User: The target is a DUF4265 domain-containing protein from Vibrio.

Target sequence: MQVDLNDLELAMEFVSVGLSFGAEAYFNTKSGKIHYIGDGVEEVVPDDIEDSEHYLCIPNKRDLGLGRTTVLEFVSQELPSEYELISDYFSRKGAFSKFKHHIEKIGVIEQWYQFESLATRQALKDWCDENLIQYAD

Starting minibinder: SRRRSASRFYRIARAIGSSDSKFYAWVLAFYEHADDYDNPRRAERLIALALKLVEMFLKRVEERGGGDGELIEEIRALARVIEERLEEFRR

Backbone model:
């Protein structure tokens, strides 16, 4: 079955933002439908939702590696002379805030937003490829 | 426009049952959470998520068949508000 990557990205955001509230989402490999699971967020939950042959758990941003690694990839490509400095931010709390403040100051924040968005879409494509899911962009 | 949307959310929450009010809390949380993001592409995706959740809720209320036309129209109006905000991100 084919999945719309826009739909998959929305499900990924749901499970990422809602993680602390128990949000989950599942892709049905037979129907191509995405099921949103959370307290009060109802679709009828299939009785066999835990059957890994028919349902794949949709990954959150951490599962996809869309955090520190994505920042360091951006820096290595666009700000290589600052790699060691920015990498050091991640040894302490507030690393993302420090990173964003720095790139705003030097004028590349829009380049980061674009990079983050493309990295997110590519990670979802890779997840589909790994699970033999066809997709439309 | 966000203050009017929040007031509409609370009016709709008062009009619906307890299980539906939890669903509205999710919609409201994602819609307002988008304001915490300075990345406009992420904010846009959260607004799109809120719209999708409202549309799922509308379908559930319509299929339930309760004859609650006023509630259905309020939910539709909320969906239009969210759509308008989404279009602002996509211009």
């Amino acid at each position: 079955m084919q999945v719309d990557l826009n739909d998959l990205e929305l499900a990924m955001e749901f499970v990422s933002v809602g993680l602390s509230f128990g949000a989950e989402a599942y892709f049905n490999t037979k129907s191509g439908k995405i099921h949103y699971i959370g307290d009060g967020v109802e679709e009828v939950v299939p009785d066999d939702i835990e059957d890994s042959e028919h349902y794949l758990c949709i990954p959150n941003k951490r599962d996809l590696g869309l955090g520190r690694t994505t920042v360091l990839e951006f820096v290595s490509q666009e700000l290589p002379s600052e790699y060691e400095l920015i990498s050091d931010y991640f040894s302490r709390k507030g690393a993302f805030s420090k990173f964003k403040h720095h790139i705003e100051k030097i004028g590349v924040i829009e380049q980061w937003y674009q990079f983050e968005s493309l990295a997110t879409r590519q990670a979802l494509k890779d997840w589909c490829d790994e699970n033999l899911i066809q997709y439309a962009d | 426009s966000r203050r009017r949307s929040a007031s509409r959310f609370y009016r709709i929450a008062r009009a619906i049952g307890s299980s539906d009010s939890k669903f509205y809390a999710w919609v409201l949380a994602f819609y307002e959470h988008a304001d915490d993001y300075d990345n406009p592409r992420r904010a846009e995706r959260l607004i799109a998520l809120a719209l999708k959740l409202v549309e799922m809720f509308l379908k559930r209320v319509e299929e339930r068949g309760g004859g609650d036309g006023e509630l259905i129209e309020e939910i539709r109006a909320l969906a239009r508000v969210i759509e308008e905000r989404l279009e602002e991100f996509r211009r």

Model: All structures and binding outcomes here are predictions, with no affinity measurements behind them.

User: What does p.Arg45Tyr/p.Lys52Gln do to the starting binder?

Model: The modelled interface deteriorates sharply. In the parent, Arg45 forms salt bridges with the target's Glu9 and Glu13, and Lys52 rests on its Tyr36. The mutant cannot be placed with confidence, so there are no reliable new contacts to show which mutation matters.

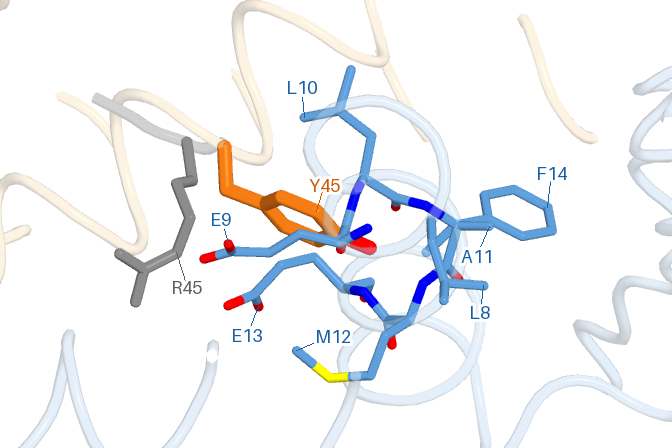
p.Arg45Tyr near target Glu9 and Glu13, with the mutant laid onto the parent's pose; old side chain gray, new one orange, target blue. The close-ups each come from a single predicted structure, whose polar contacts are dashed; a bond that most other predictions lack is treated as absent in the text.

User: What about p.Leu49Phe?

Model: It comes out behind in the prediction. The binder's Leu49 lies against target Glu13 and Phe14. The phenylalanine keeps Phe14 and reaches Leu10 and Tyr36, but leaves Glu13. Both side chains are hydrophobic, so the rigid ring's shape may be the difficulty.

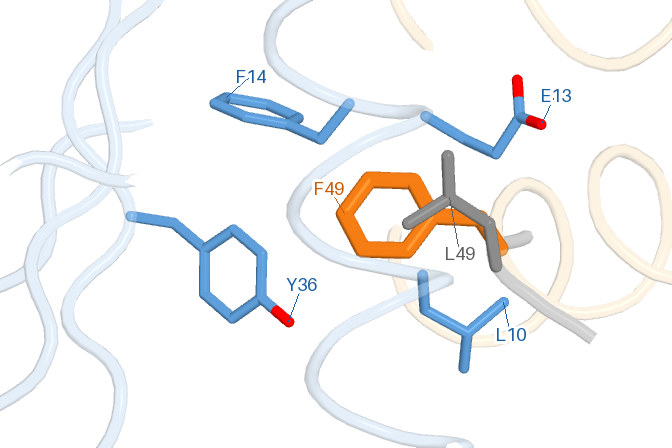
p.Leu49Phe among target Leu10, Glu13, Phe14 and Tyr36.

User: And p.Arg41His/p.Gly69Gln?

Model: The modelled interface improves, and this mutant becomes the parent. Arg41, on binder helix 3, only grazes the target, whereas the compact histidine ring settles against its Tyr113 and Ser117. Binder Leu49 also picks up target Leu10. Position 69 makes no lasting contact either way, though glutamine could steady helix 4 better than glycine, so the credit cannot be divided.

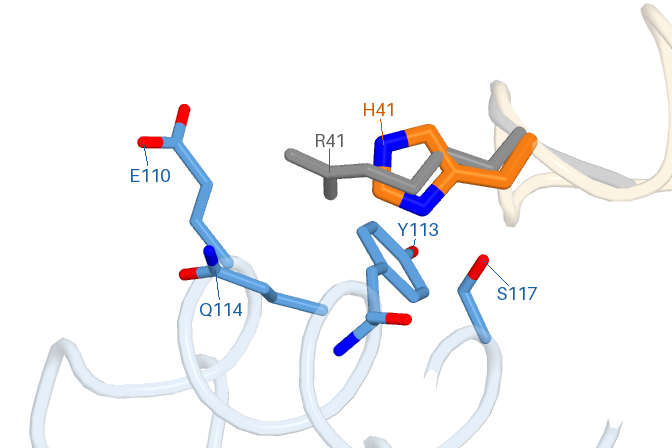
p.Arg41His beside target Tyr113, Gln114 and Ser117.

User: How does p.Arg42Ser/p.Leu49Ile fare?

Model: It is expected to reduce affinity greatly. Ser42 cannot make the arginine's salt bridge with target Glu13, while Ile49 touches the same target residues as leucine: Leu10, Glu13 and Phe14. Binder Met56 and Arg64 also lose target Tyr36 and Glu43, respectively. The missing charge is a plausible cause, but isoleucine's different branching may contribute.

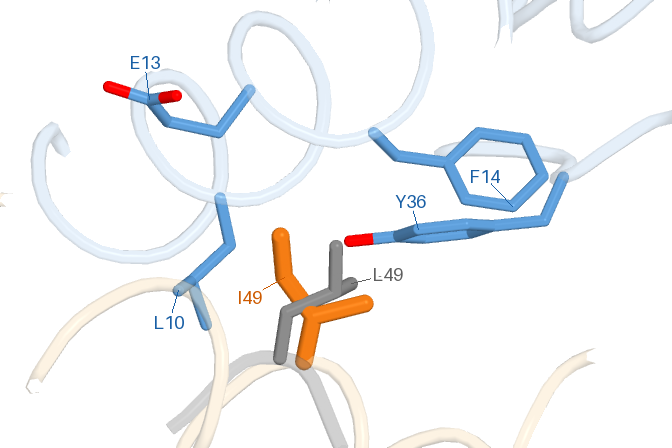
p.Leu49Ile with target Leu10, Glu13, Phe14 and Tyr36.

User: What happens with p.Pro40Glu/p.Ala48Lys?

Model: This mutant falls far behind in the prediction. Pro40, at the start of binder helix 3, sits against target Tyr113, and glutamate finds no steady partner there. Lys48 merely brushes target Leu10, which alanine packed against, and binder His41 comes away from target Tyr113 and Ser117. Both mutations put a charge where a small nonpolar residue made contact, and either could be costly.

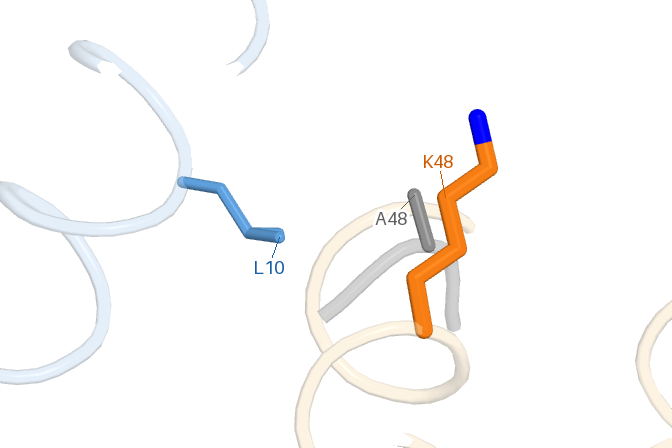
p.Ala48Lys next to target Leu10.

User: What is the result for p.Arg45Trp/p.Arg64Asn?

Model: The modelled interface deteriorates. Trp45 spreads over target Asn6, Glu9, Leu10 and Glu13, with a hydrogen bond to Glu9 in place of the arginine's salt bridges. Asn64 likewise swaps a salt bridge with target Glu43 for a hydrogen bond. The broader contact brings no net benefit, though the two mutations' effects cannot be separated.

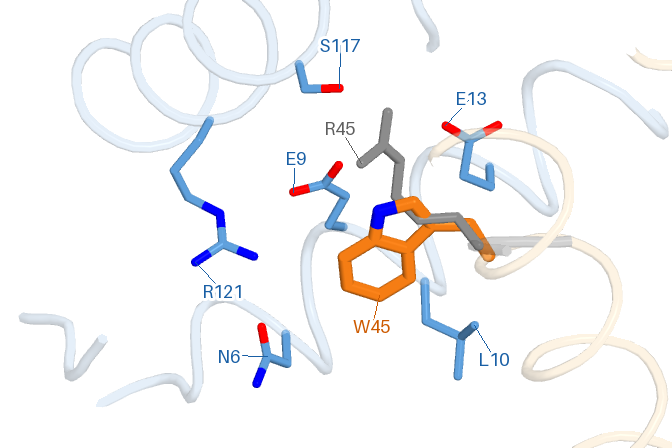
p.Arg45Trp with target Asn6, Glu9, Leu10 and Glu13.

User: And p.Trp26Leu?

Model: A large drop in affinity is predicted. From binder helix 2, Trp26 nestles among target Phe14, Phe21, Ala23, Gly38 and Val41, and hydrogen-bonds to the backbone of Asp39. Leucine retains only the phenylalanines. The site appears to need the indole's breadth, and perhaps its ring NH, a donor that leucine's side chain lacks.

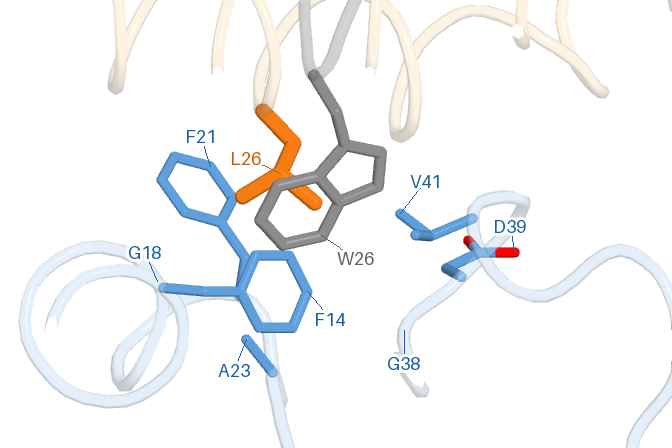
p.Trp26Leu amid target Phe14, Phe21, Ala23, Gly38, Asp39 and Val41.

User: What does p.Lys22Arg/p.Leu49Ser do?

Model: The modelled interface deteriorates markedly, and the binder shifts. Arg22 preserves the lysine's salt bridge with target Asp39 and adds contact with Gly40. Small, polar Ser49 keeps target Leu10 but gives up Glu13 and Phe14, while binder Phe30 slides off target Val17. The lost hydrophobic bulk at 49 seems the likelier cause, though it is not isolated.

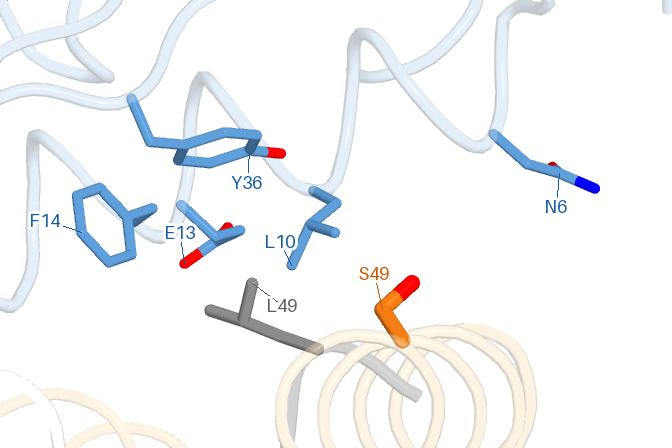
p.Leu49Ser near target Leu10, Glu13 and Phe14.

User: How about p.Arg45Val?

Model: It comes out ahead in the prediction and joins the parent. Valine forfeits the salt bridges with target Glu9 and Glu13, yet packs against both residues and Leu10. Nearby, binder Arg42 gains a salt bridge with target Glu116, Asn39 bonds to the target's Tyr113 backbone, and Leu46 meets its Glu13, although contacts with target Tyr36 and Glu43 are lost farther along. A compact side chain may let this end of helix 3 seat better, even facing acidic residues.

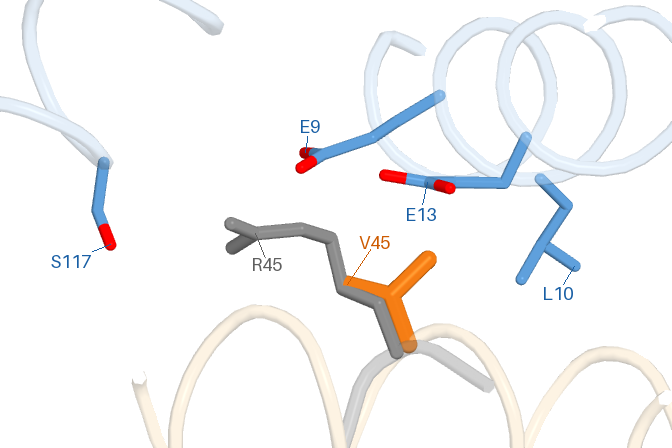
p.Arg45Val against target Glu9, Leu10 and Glu13.

User: What does p.Pro40Glu do by itself?

Model: It is expected to reduce affinity substantially. The proline's contact with target Tyr113 disappears again, as do the binder's Asp38 and His41 contacts with that tyrosine and its Arg42 salt bridge with target Glu116. This mutation therefore suffices for a large loss. Proline probably both covers the aromatic ring and holds the neighbouring loop in shape.

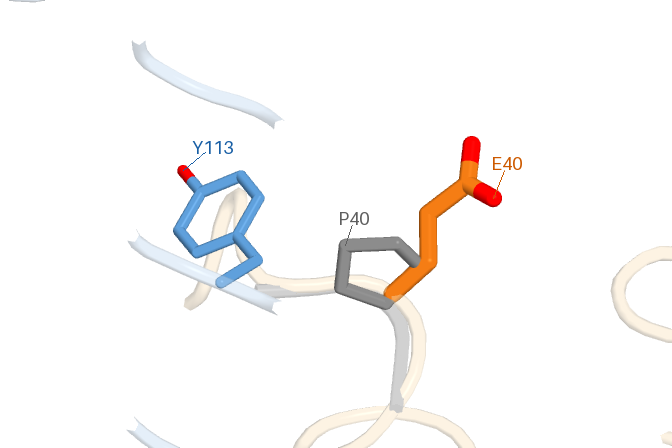
p.Pro40Glu beside target Tyr113.

User: And p.Lys52Glu/p.Arg60Gln?

Model: The mutant lands well behind the parent in the prediction. Lys52 lies along target Leu10 and Tyr36, whereas Glu52 scarcely reaches Tyr36. Gln60 keeps the arginine's hydrogen bond to the target's Val41 backbone. Poorer packing at 52 may matter, as may removing positive charges and adding a negative one opposite an acidic target.

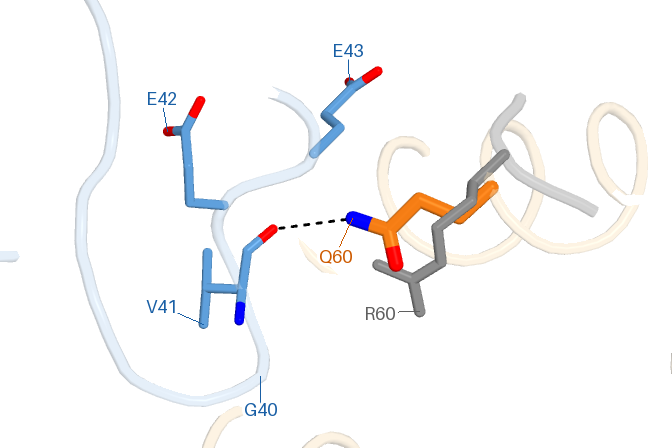
p.Arg60Gln near target Gly40, Val41, Glu42 and Glu43.

User: What comes of p.Met56Gln/p.Arg60Ala?

Model: The modelled interface deteriorates severely. Ala60 touches target Glu42 but cannot hydrogen-bond to the Val41 backbone as arginine did. Position 56 makes only glancing contact as either methionine or glutamine, and binder His41 loses target Tyr113. These modest changes do not fully explain so large a setback.

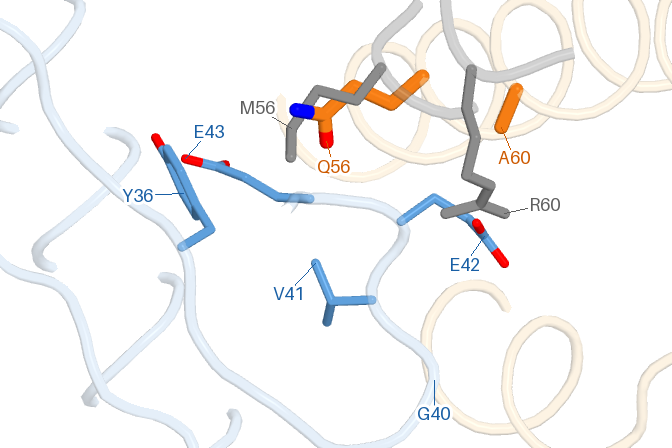
p.Met56Gln/p.Arg60Ala with target Tyr36, Val41, Glu42 and Glu43.

User: What about p.Leu49Trp?

Model: Affinity is expected to fall steeply. Like phenylalanine, tryptophan touches target Leu10, Phe14 and Tyr36 but leaves Glu13, and it adds a hydrogen bond to the Leu10 backbone. Meanwhile binder His41, Arg42 and Val45 lose target Tyr113, Glu116 and Glu9, respectively. The large ring may be nudging helix 3 out of position.

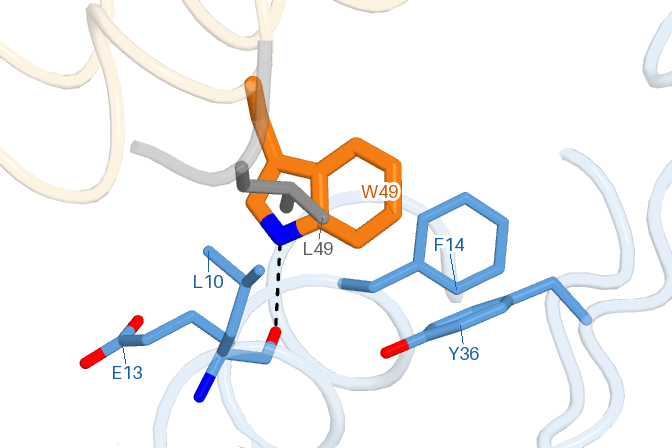
p.Leu49Trp among target Leu10, Glu13, Phe14 and Tyr36.

User: How does p.Val45Tyr/p.Ala48Lys compare?

Model: It comes out far behind in the prediction. Tyr45 gains hydrogen bonds to target Asn6 and Arg121 but drops the valine's contact with Glu13, and binder His41 loses target Tyr113. Lys48, like alanine in this parent, only skims target Leu10. Bulk at 45 may be unwelcome, although every aromatic tried there has come with another mutation.

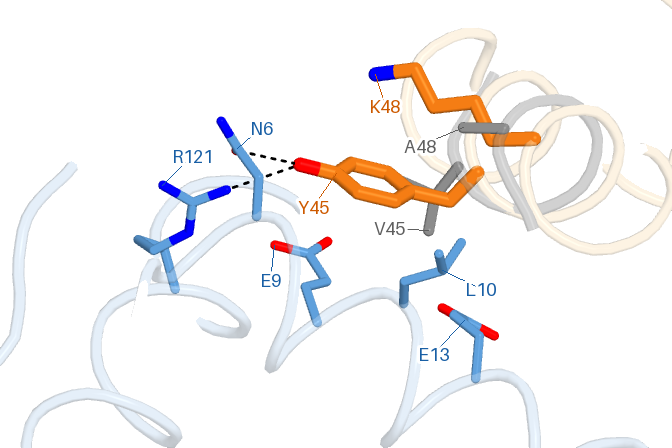
p.Val45Tyr/p.Ala48Lys near target Asn6, Glu9, Leu10, Glu13 and Arg121.

User: And p.Leu49Gly/p.Lys52Arg?

Model: The modelled interface deteriorates heavily, and the binder adopts a different pose. Gly49 holds none of the leucine's contacts with target Leu10, Glu13 and Phe14. Arg52 pairs with target Asp7 instead of lying on Leu10 and Tyr36. Glycine may remove an anchor and loosen the helix, though the arginine could share responsibility.

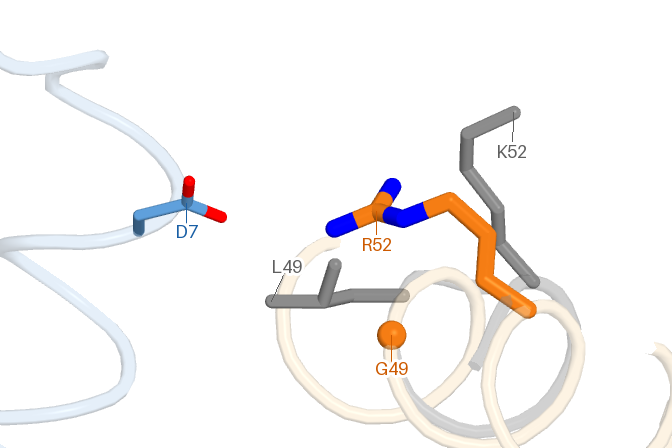
p.Leu49Gly/p.Lys52Arg with target Asp7, the parent laid onto the new pose.

User: What does p.Ala29Leu/p.Phe30Met do?

Model: The pair is expected to enhance affinity, and both mutations pass into the parent. Ala29 has no steady contact, but leucine reaches from binder helix 2 to target Val17 and Phe21. Met30 maintains the phenylalanine's packing on target Phe14 and Val17, and binder Arg60 gains contact with target Glu43. Fuller coverage of the hydrophobic patch is a reasonable explanation, with methionine's flexibility possibly helping.

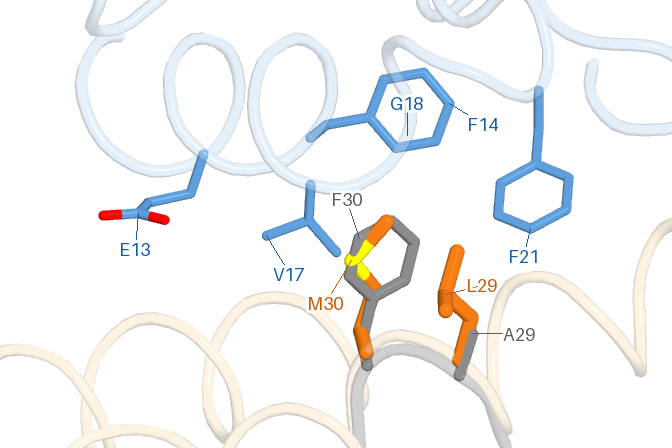
p.Ala29Leu/p.Phe30Met against target Phe14, Val17 and Phe21.

User: What about p.Arg3Glu/p.Arg60Asn?

Model: The prediction is essentially level, so the parent stays. Position 3, on binder helix 1, makes no sustained contact in either form. Asn60 gives up the arginine's salt bridge with target Glu43 and hydrogen bond to the Gly40 backbone, only brushing Val41. Those bonds appear dispensable here, which cautions against blaming position 60 alone for the earlier losses.

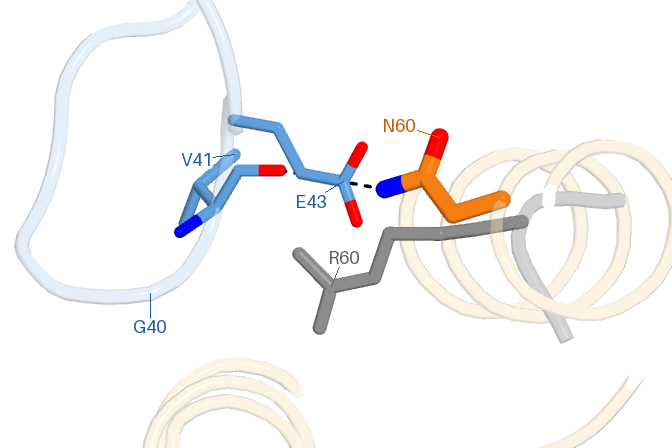
p.Arg60Asn near target Gly40, Val41 and Glu43.

User: And p.Asp20Ala/p.Ala79Lys?

Model: Expected affinity is about unchanged, and neither mutation is kept. These positions, on binder helices 2 and 4, have no steady target contact before or after. Binder Asn39 gains a hydrogen bond to target Ser117 while Arg60 loses its salt bridge with target Glu43, with little net effect.

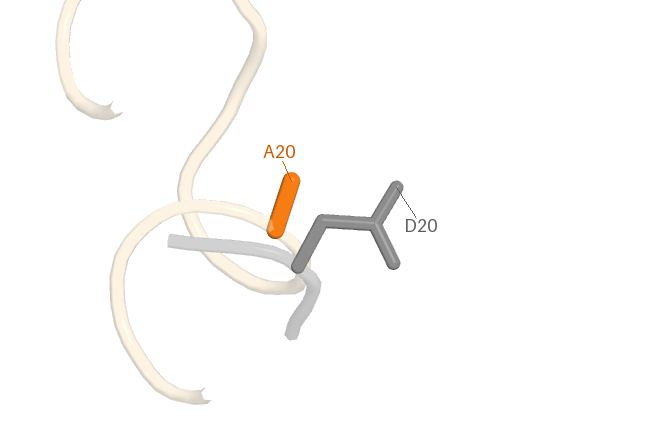
p.Asp20Ala, with no target residue close enough to be drawn.

User: Which design is best overall?

Model: The one carrying p.Ala29Leu/p.Phe30Met/p.Arg41His/p.Arg45Val/p.Gly69Gln. It comes out far ahead of the starting binder in the prediction, with a confidently modelled interface.

Its sequence: SRRRSASRFYRIARAIGSSDSKFYAWVLLMYEHADDYDNPHRAEVLIALALKLVEMFLKRVEERGGGDQELIEEIRALARVIEERLEEFRR

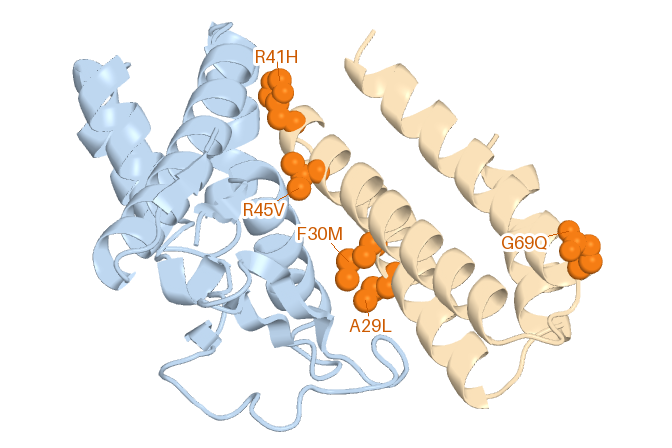
The final complex, with the target pale blue, the binder pale orange and side chains that differ from the start as orange spheres.

User: What does this target want from a binder?

Model: The predictions favor well-fitted hydrophobic packing from helices 2 and 3. On helix 2, that means tryptophan at 26, filling the site between target Phe14, Phe21 and Val41 and bonding to the Asp39 backbone, with leucine at 29 and methionine at 30 together covering target Val17. On helix 3, they favor proline at 40 and probably histidine at 41 against target Tyr113, compact valine at 45, and leucine at 49 against target Leu10, Glu13 and Phe14.

Around this core, the best model has binder Lys22 paired with target Asp39, Arg42 with target Glu13 and Glu116, and Lys52 lying on target Tyr36, though none was tested alone. Salt bridges are not all needed: valine outdoes arginine at 45, and Arg60 seems replaceable by asparagine.

The clearest things to avoid are leucine at 26, glutamate at 40 and aromatic rings at 49. On evidence from paired mutations only, the predictions also disfavor very small residues at 49, aromatics at 45, lysine at 48, and replacing Arg42 or Lys52.